# Minibinder design against a MEDS domain-containing protein from Nitrososphaerota

Target sequence: MTQNESEPAKFIRELKDKSSLLVFYDNQSYAKSLGFLFLDMGLRNGHVCLYLSCEATQNVEADMASAGIDVAGYKANNSLKIHNITNHRKDQISKLIEEFVKNAKEHSRIVLQHDRFTRAQQQDLLSLEEHIQTLFEKHDISILKIYNTEFLDNAKFMQQIINMHEYTIFAPDFGKGIVIKMK

Starting binder: MTEEQKEILVRYIVTLVARRLKKDLSDEEKEAAIELAEKLLDKYENFEENFFEDIVQEVVEYLKKN

A model of the two together, with the target as the first chain:
């Protein structure tokens, strides 16, 4: 029995309905662990899952396996896909998600890990978030988007993204964070 | 808002304040920013649209005056 589970981890484990979640992190390892937990809960329920990041796919797989996920098994039965988006523009990421969602025959869970981004990309990120919100409204999916606060130098941009979500998770340290419900 | 939620939000607010001012805050500036951010968070019982940006900007303007 887990007695000292963090507030964000408990929240993710207890999700009952489709959810669109936002995570701001300072500690990448913790944010990734929350993303892995989010997908593991879906995988255990027979959902199809997609993990998107700029990390080498082999590293993401190793980290997932270290977190206790049967990566090889879920990949072999096509329940889990891990995709490197380093060379994708935000509109290409949007299309990749849309294709995944439209081809899913069951509830799906998607993690989108934003590793690095520039001020010039902020408008494209807002457009991506808007498109994701449209997909969320039309389909039976859950999505968790992870933003590294190191690259957020604009509270207005941060506020705009926050306003698109019912829940925002702040994850400043490993094993420490909060869940904030928006109006 | 729990005390833990307030502490974590203040931490992010102060970080964004420092980034908007494009400098490392002195210990005195950090203490002032923390105190003002806590006061503003207590004032807003609900998360209104733009509350996060409004708090950051108000703290920035306070520090610029002092």
């Amino acid at each position: 029995m887990t007695q000292n589970e963090s507030e964000p981890a408990k929240f993710i484990r207890e999700l009952k309905d489709k959810s669109s979640l936002l995570v701001f992190y300072d500690n990448q390892s913790y944010a990734k662990s929350l993303g892995f937990l989010f997908l593991d809960m879906g995988l255990r329920n027979g959902h199809v899952c997609l993990y998107l990041s700029c990390e080498a796919t082999q590293n993401v797989e190793a980290d997932m396996a270290s977190a206790g996920i049967d990566v090889a098994g879920y990949k072999a039965n096509n329940s889990l896909k891990i995709h490197n988006i380093t060379n994708h523009r935000k509109d290409q990421i949007s299309k990749l998600i849309e294709e995944f969602v439209k081809n899913a025959k069951e509830h799906s869970r998607i993690v989108l890990q934003h590793d690095r981004f520039t001020r010039a990309q902020q408008q494209d990120l807002l457009s991506l978030e808007e498109h994701i919100q449209t997909l969320f409204e039309k389909h039976d999916i859950s999505i968790l988007k992870i933003y590294n606060t190191e690259f957020l130098d604009n509270a207005k941009f941060m506020q705009q993204i926050i306003n698109m979500h019912e829940y925002t998770i702040f994850a400043p340290d490993f094993g420490k964070g909060i869940v904030i419900k928006m109006k | 808002m729990t005390e833990e939620q307030k502490e974590i939000l203040v931490r992010y607010i102060v970080t964004l304040v420092a980034r908007r001012l494009k400098k490392d805050l002195s210990d005195e500036e950090k203490e002032a920013a923390i105190e003002l951010a806590e006061k503003l968070l207590d004032k807003y019982e609900n998360f209104e649209e733009n509350f996060f940006e409004d708090i950051v900007q108000e703290v920035v303007e306070y520090l610029k005056k002092n």

All structures and binding effects here were predicted by computation, and none was measured experimentally.

## 1. R11T/F52M/E53D

The binder bearing R11T/F52M/E53D was predicted to stick to the target less well than the starting design, which remained the working design. Binder R11 had formed a salt bridge with target D173, while F52 and E53, in helix 3, had rested against target M158 and A155/K156 respectively. The mutant could not be placed reliably, so its contacts were unknown, though threonine cannot form that salt bridge.

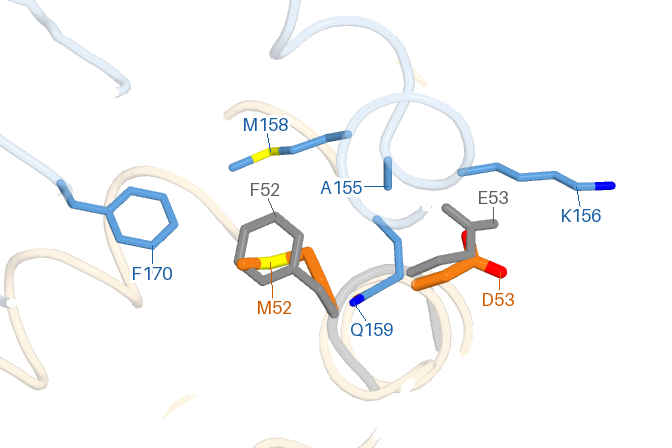
F52M and E53D near target A155, K156, M158, Q159 and F170, with old side chains gray, new ones orange and target residues blue. The close-ups each come from a single predicted structure, whose polar contacts are dashed; only those that persist from model to model count as bonds in the text.

## 2. N46I/N50Q/F52M

N46I/N50Q/F52M tended to worsen predicted binding and was dropped. The binder's loop edits changed little: I46 still lay against target K183, and Q50 still only grazed target Q159 and N163. The flexible M52 met target F170 instead of M158, and binder Q5 lost its hydrogen bond to the target V179 backbone. Either shift may have contributed.

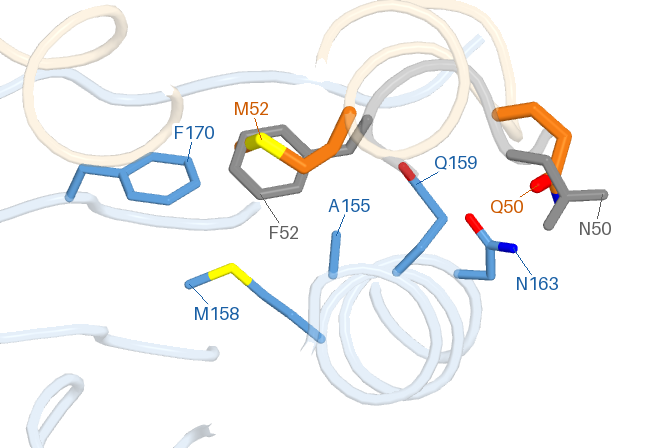
F52M and N50Q beside target A155, M158, Q159, N163 and F170.

## 3. L9K/R19L/E49D

Taken together, L9K/R19L/E49D appeared to disfavor binding strongly in the prediction. The mutant had no dependable binding mode and was discarded. Binder L9, in helix 1, had sat against target F170 and I178, a nonpolar surface probably ill suited to lysine. Binder R19 had hydrogen-bonded to the backbone of target T149 and L152, which a leucine side chain cannot do.

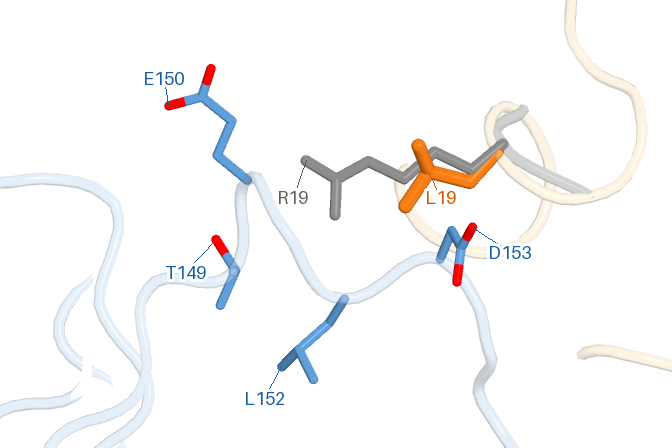
R19L near target T149, E150, L152 and D153, with the mutant laid onto the earlier design's pose.

## 4. I8D/R11H/Y12S

The binder bearing I8D/R11H/Y12S was predicted to hold the target far more weakly than the working design and was set aside. Binder I8 had nestled against target P172, K176, G177 and I178, and Y12 had covered target D26, T149, F170 and P172. No trustworthy complex emerged, plausibly because aspartate and serine removed much of helix 1's nonpolar surface while histidine replaced the arginine paired with target D173.

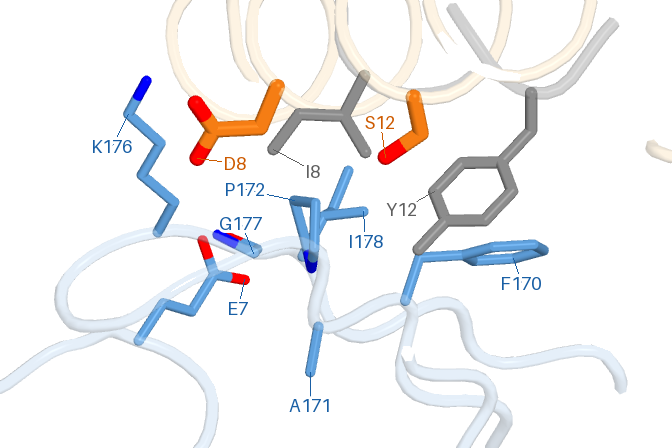
I8D and Y12S with target E7, F170, A171, P172, K176, G177 and I178.

## 5. E49G/N50D/E53L

E49G/N50D/E53L improved predicted binding greatly, and this mutant became the working design. Binder loop residues 49 and 50 had only skimmed the target helix carrying Q159 and N163. Now the G49 backbone hydrogen-bonded to target Q159, and D50 leaned on Q159 and hydrogen-bonded to N163. Binder L53 kept contact with target A155 and K156 and added side-chain contact with Q159, while binder F47 gained a backbone hydrogen bond with target K183. Glycine's flexibility may have let the loop settle closer, but no edit was tested alone.

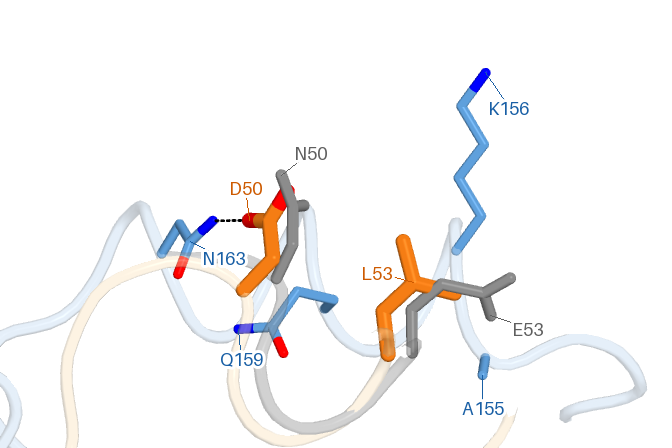
E53L and N50D with target A155, K156, Q159 and N163.

## 6. E4T/E7Q/G49A

As a set, E4T/E7Q/G49A appeared to disfavor predicted binding heavily and was not kept. The mutant could not be positioned with confidence. Binder E4 had touched target I178 and sat near the like-charged target E7, while the binder's own E7 had only brushed target K176. Alanine at binder position 49 may have disturbed the loop shape behind the backbone bond to target Q159.

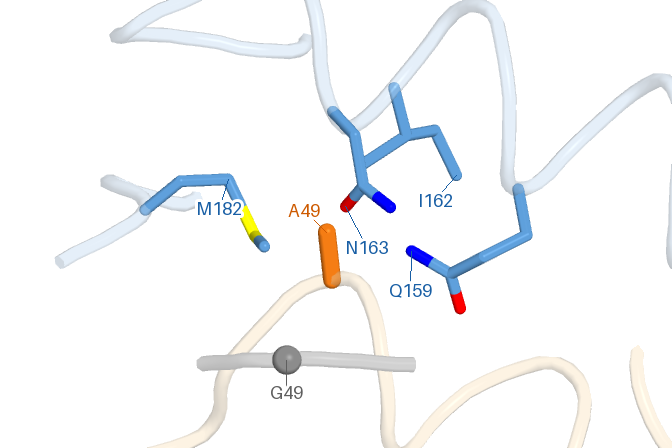
G49A near target Q159, I162, N163 and M182, with the mutant superimposed on the earlier design's pose.

## 7. Q5R/Y12L/F51W

The binder bearing Q5R/Y12L/F51W was predicted to stick less well than the working design, which stayed in place. Binder R5 added a salt bridge with target E7, and W51 touched target F170 and M182 where F51 had touched I180 and M182. Binder L12 still reached target T149 and F170 but lost tyrosine's hydrogen bond to D26 and its contact with P172. Losing the ring and hydroxyl may have outweighed any gains.

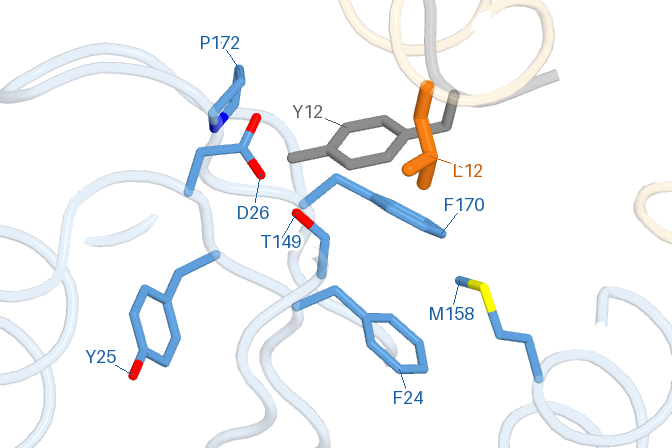
Y12L among target F24, Y25, D26, T149, M158, F170 and P172.

## 8. E4L/I8V/D50E

E4L/I8V/D50E worsened predicted binding sharply and was dropped. Binder L4 removed the like-charge pairing with target E7, but the smaller V8 no longer reached target K176 or G177. The longer E50 lost the hydrogen bond to target N163 and only grazed that helix. Both conservative swaps thinned the contacts, suggesting that side-chain length mattered at these positions.

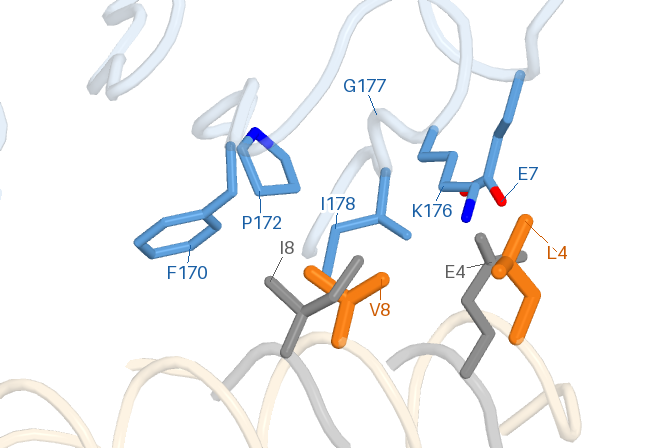
I8V and E4L with target E7, F170, P172, K176, G177 and I178.

## 9. R11L/Y12Q/L16A

In combination, R11L/Y12Q/L16A appeared to disfavor binding strongly in the model, so the working design stood. Binder L11 lost the salt bridge to target D173, A16 fell short of target A155, and Q12 retained only target F170 from tyrosine's broad footprint. The middle of helix 1 was probably left with too little grip.

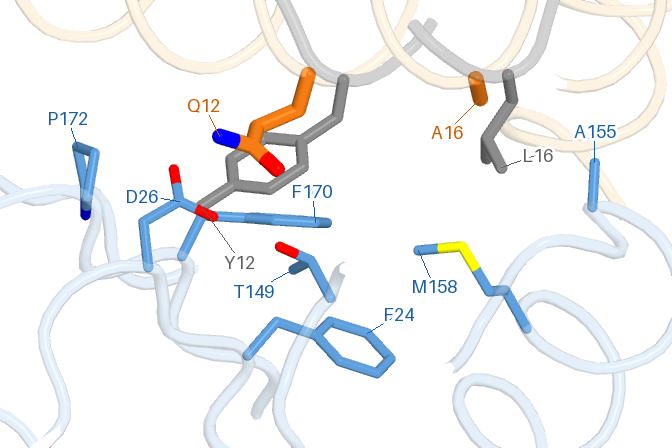
Y12Q and L16A with target F24, D26, T149, A155, M158, F170 and P172.

## 10. Q5Y/N46V/D50R

The binder bearing Q5Y/N46V/D50R was predicted to stick far less well than the working design and was discarded. With no reliable placement, the cause remained uncertain. Tyrosine may have been too bulky to keep binder Q5's hydrogen bond to the target V179 backbone, and arginine too long to replace binder D50 against target Q159 and N163.

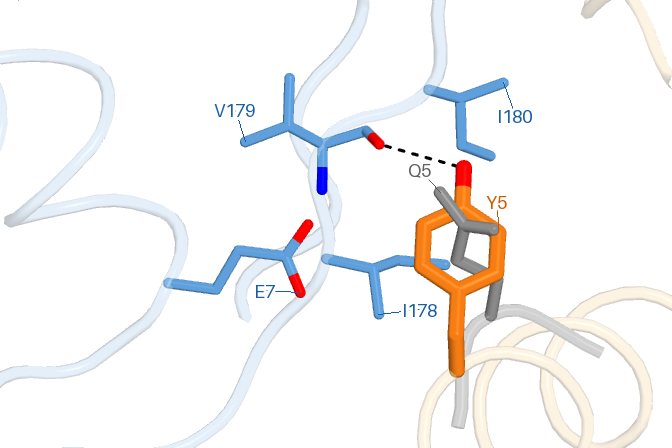
Q5Y beside target E7, I178, V179 and I180.

## 11. Q5R/L16Q/F51W

Q5R/L16Q/F51W tended to improve predicted binding and was carried forward as the working design. Binder L16 had simply touched target A155. Q16 kept that contact, reached M158 and used its amide to hydrogen-bond to the backbone of L152 and A155. Binder R5 again paired with target E7, and W51 again met target F170 and M182. Binder Y12 traded its hydrogen bond with target D26 for bonds to the F24 and A171 backbone.

Mutant 7 shared Q5R/F51W, so the difference between the two lay in keeping Y12, gaining Q16, or both.

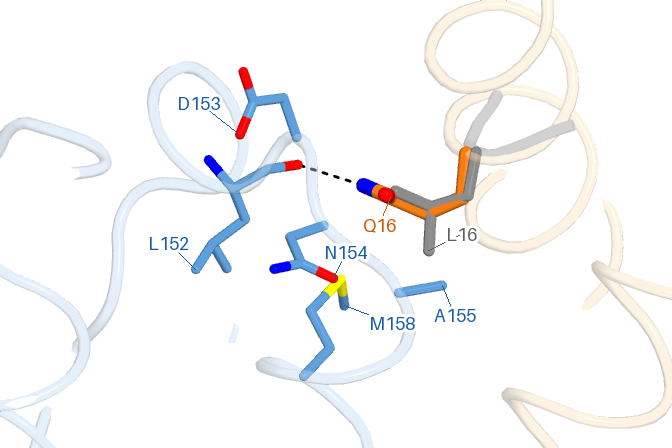
L16Q with target L152, D153, N154, A155 and M158.

## 12. R5D/E48A/L53E

Taken together, R5D/E48A/L53E appeared to be binding-neutral in the prediction and was not adopted. Binder D5 lost the links to target E7 and V179, A48 lost target K183, and E53 gave up target A155 but hydrogen-bonded to the K156 backbone. New hydrogen bonds from binder Q16 to the target N154 backbone and from the binder W51 backbone to target Q159 may have compensated. Neither R5 nor L53 seemed indispensable.

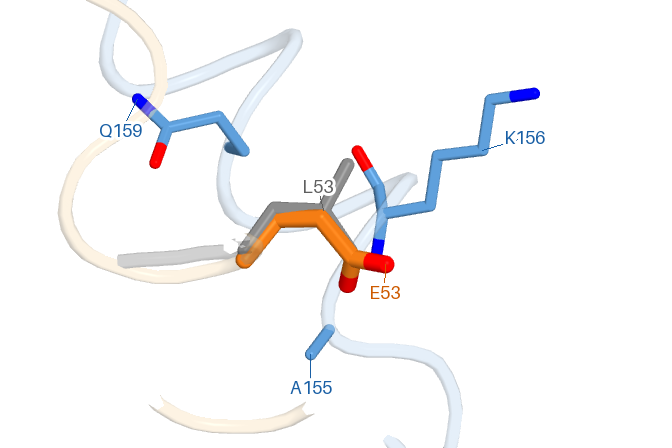
L53E beside target A155, K156 and Q159.

## 13. E48N/F52W/L53F

The binder bearing E48N/F52W/L53F was predicted to bind much more weakly than the working design and was set aside. Binder N48 moved from target K183 to M182, and W52 exchanged target A155 for F170. Both W52 and F53 lost their backbone hydrogen bonds to target Q159, suggesting that the larger side chains shifted helix 3 out of position.

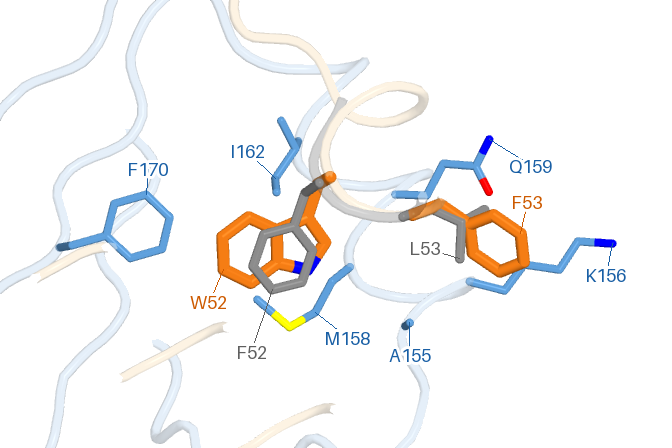
F52W and L53F with target A155, K156, M158, Q159, I162 and F170.

## 14. R11H/Y12N/F47V

R11H/Y12N/F47V worsened predicted binding severely and was dropped. No convincing complex was obtained. Histidine was probably a poor substitute for binder R11 opposite target D173, and asparagine too small to cover target F170 and P172 as Y12 had. Valine also shortened the binder loop side chain that had rested on target I180.

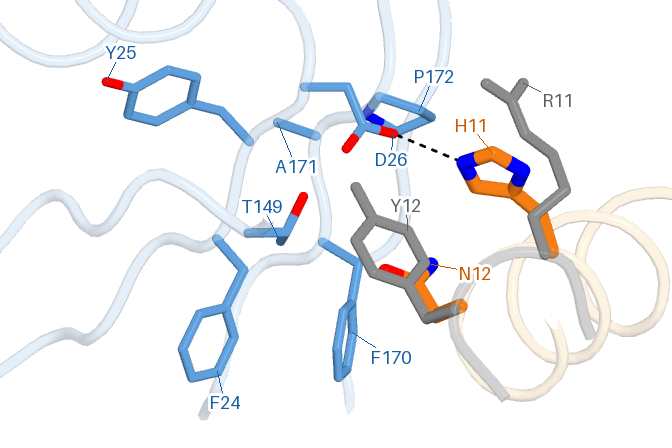
Y12N and R11H with target F24, Y25, D26, T149, F170, A171 and P172.

## 15. L9M/R19F/W51L

As a group, L9M/R19F/W51L appeared to disfavor predicted binding strongly and was not kept. The mutant's placement was again unreliable. Phenylalanine could not reproduce binder R19's hydrogen bonds to the target T149 and L152 backbone. The other edits reshaped binder side chains that had both touched target F170, which may have loosened the nonpolar contact.

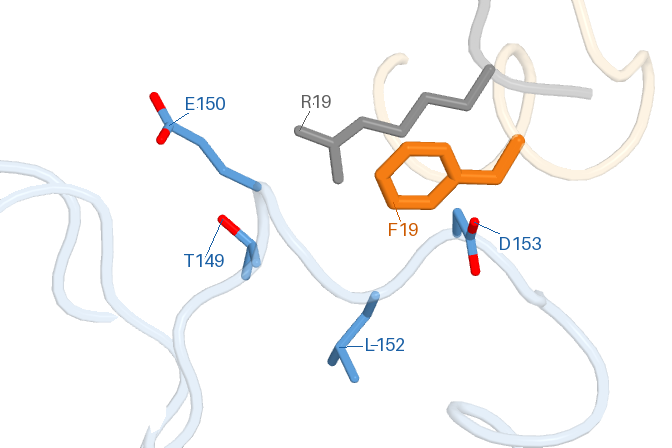
R19F near target T149, E150, L152 and D153.

## The resulting design

Mutant 11 was the best overall, carrying Q5R/L16Q/E49G/N50D/F51W/E53L. It was predicted to bind far better than the starting design, with a confidently modelled interface.

Final binder: MTEERKEILVRYIVTQVARRLKKDLSDEEKEAAIELAEKLLDKYENFEGDWFLDIVQEVVEYLKKN

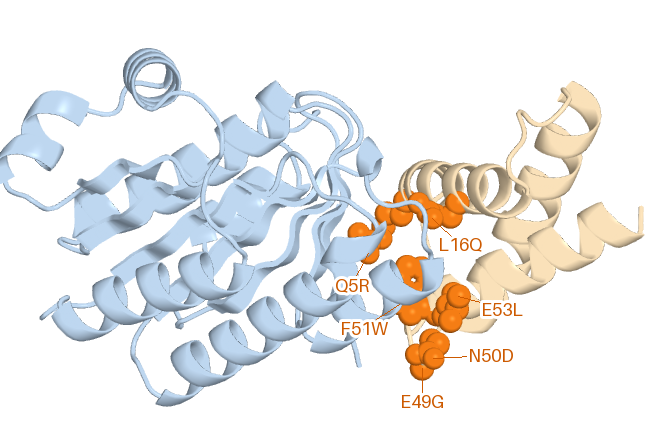
The whole final complex, with the target pale blue, the binder pale orange and side chains that differ from the start as orange spheres.

## What the target wanted

Because edits always came in groups, preferences at single positions were inferences. The predictions favored nonpolar binder residues against the target strands and adjoining loop: I8 by P172 and I178, L9 by F170, I178 and I180, and aromatics at 47 and 51 by I180, F170 and M182. Binder Y12 appeared central, offering both a broad ring and a hydrogen-bonding hydroxyl, and every mutant that replaced it fared worse.

Around that core, the predictions favored long polar binder side chains: R11 opposite target D173, and Q16 and R19 donating hydrogen bonds to the target backbone between T149 and A155. Against the target helix carrying Q159 and N163, they favored binder G49, a short D50 and F52, with leucine or glutamate at 53. Binder positions 5 and 48 seemed more tolerant.

The changes to avoid, by these predictions, were smaller or charged residues at binder positions 8 and 9, loss of Y12 or of the arginines at 11 and 19, and added bulk at 49, 50, 52 and 53 that might break the hydrogen bonds to target Q159 and N163.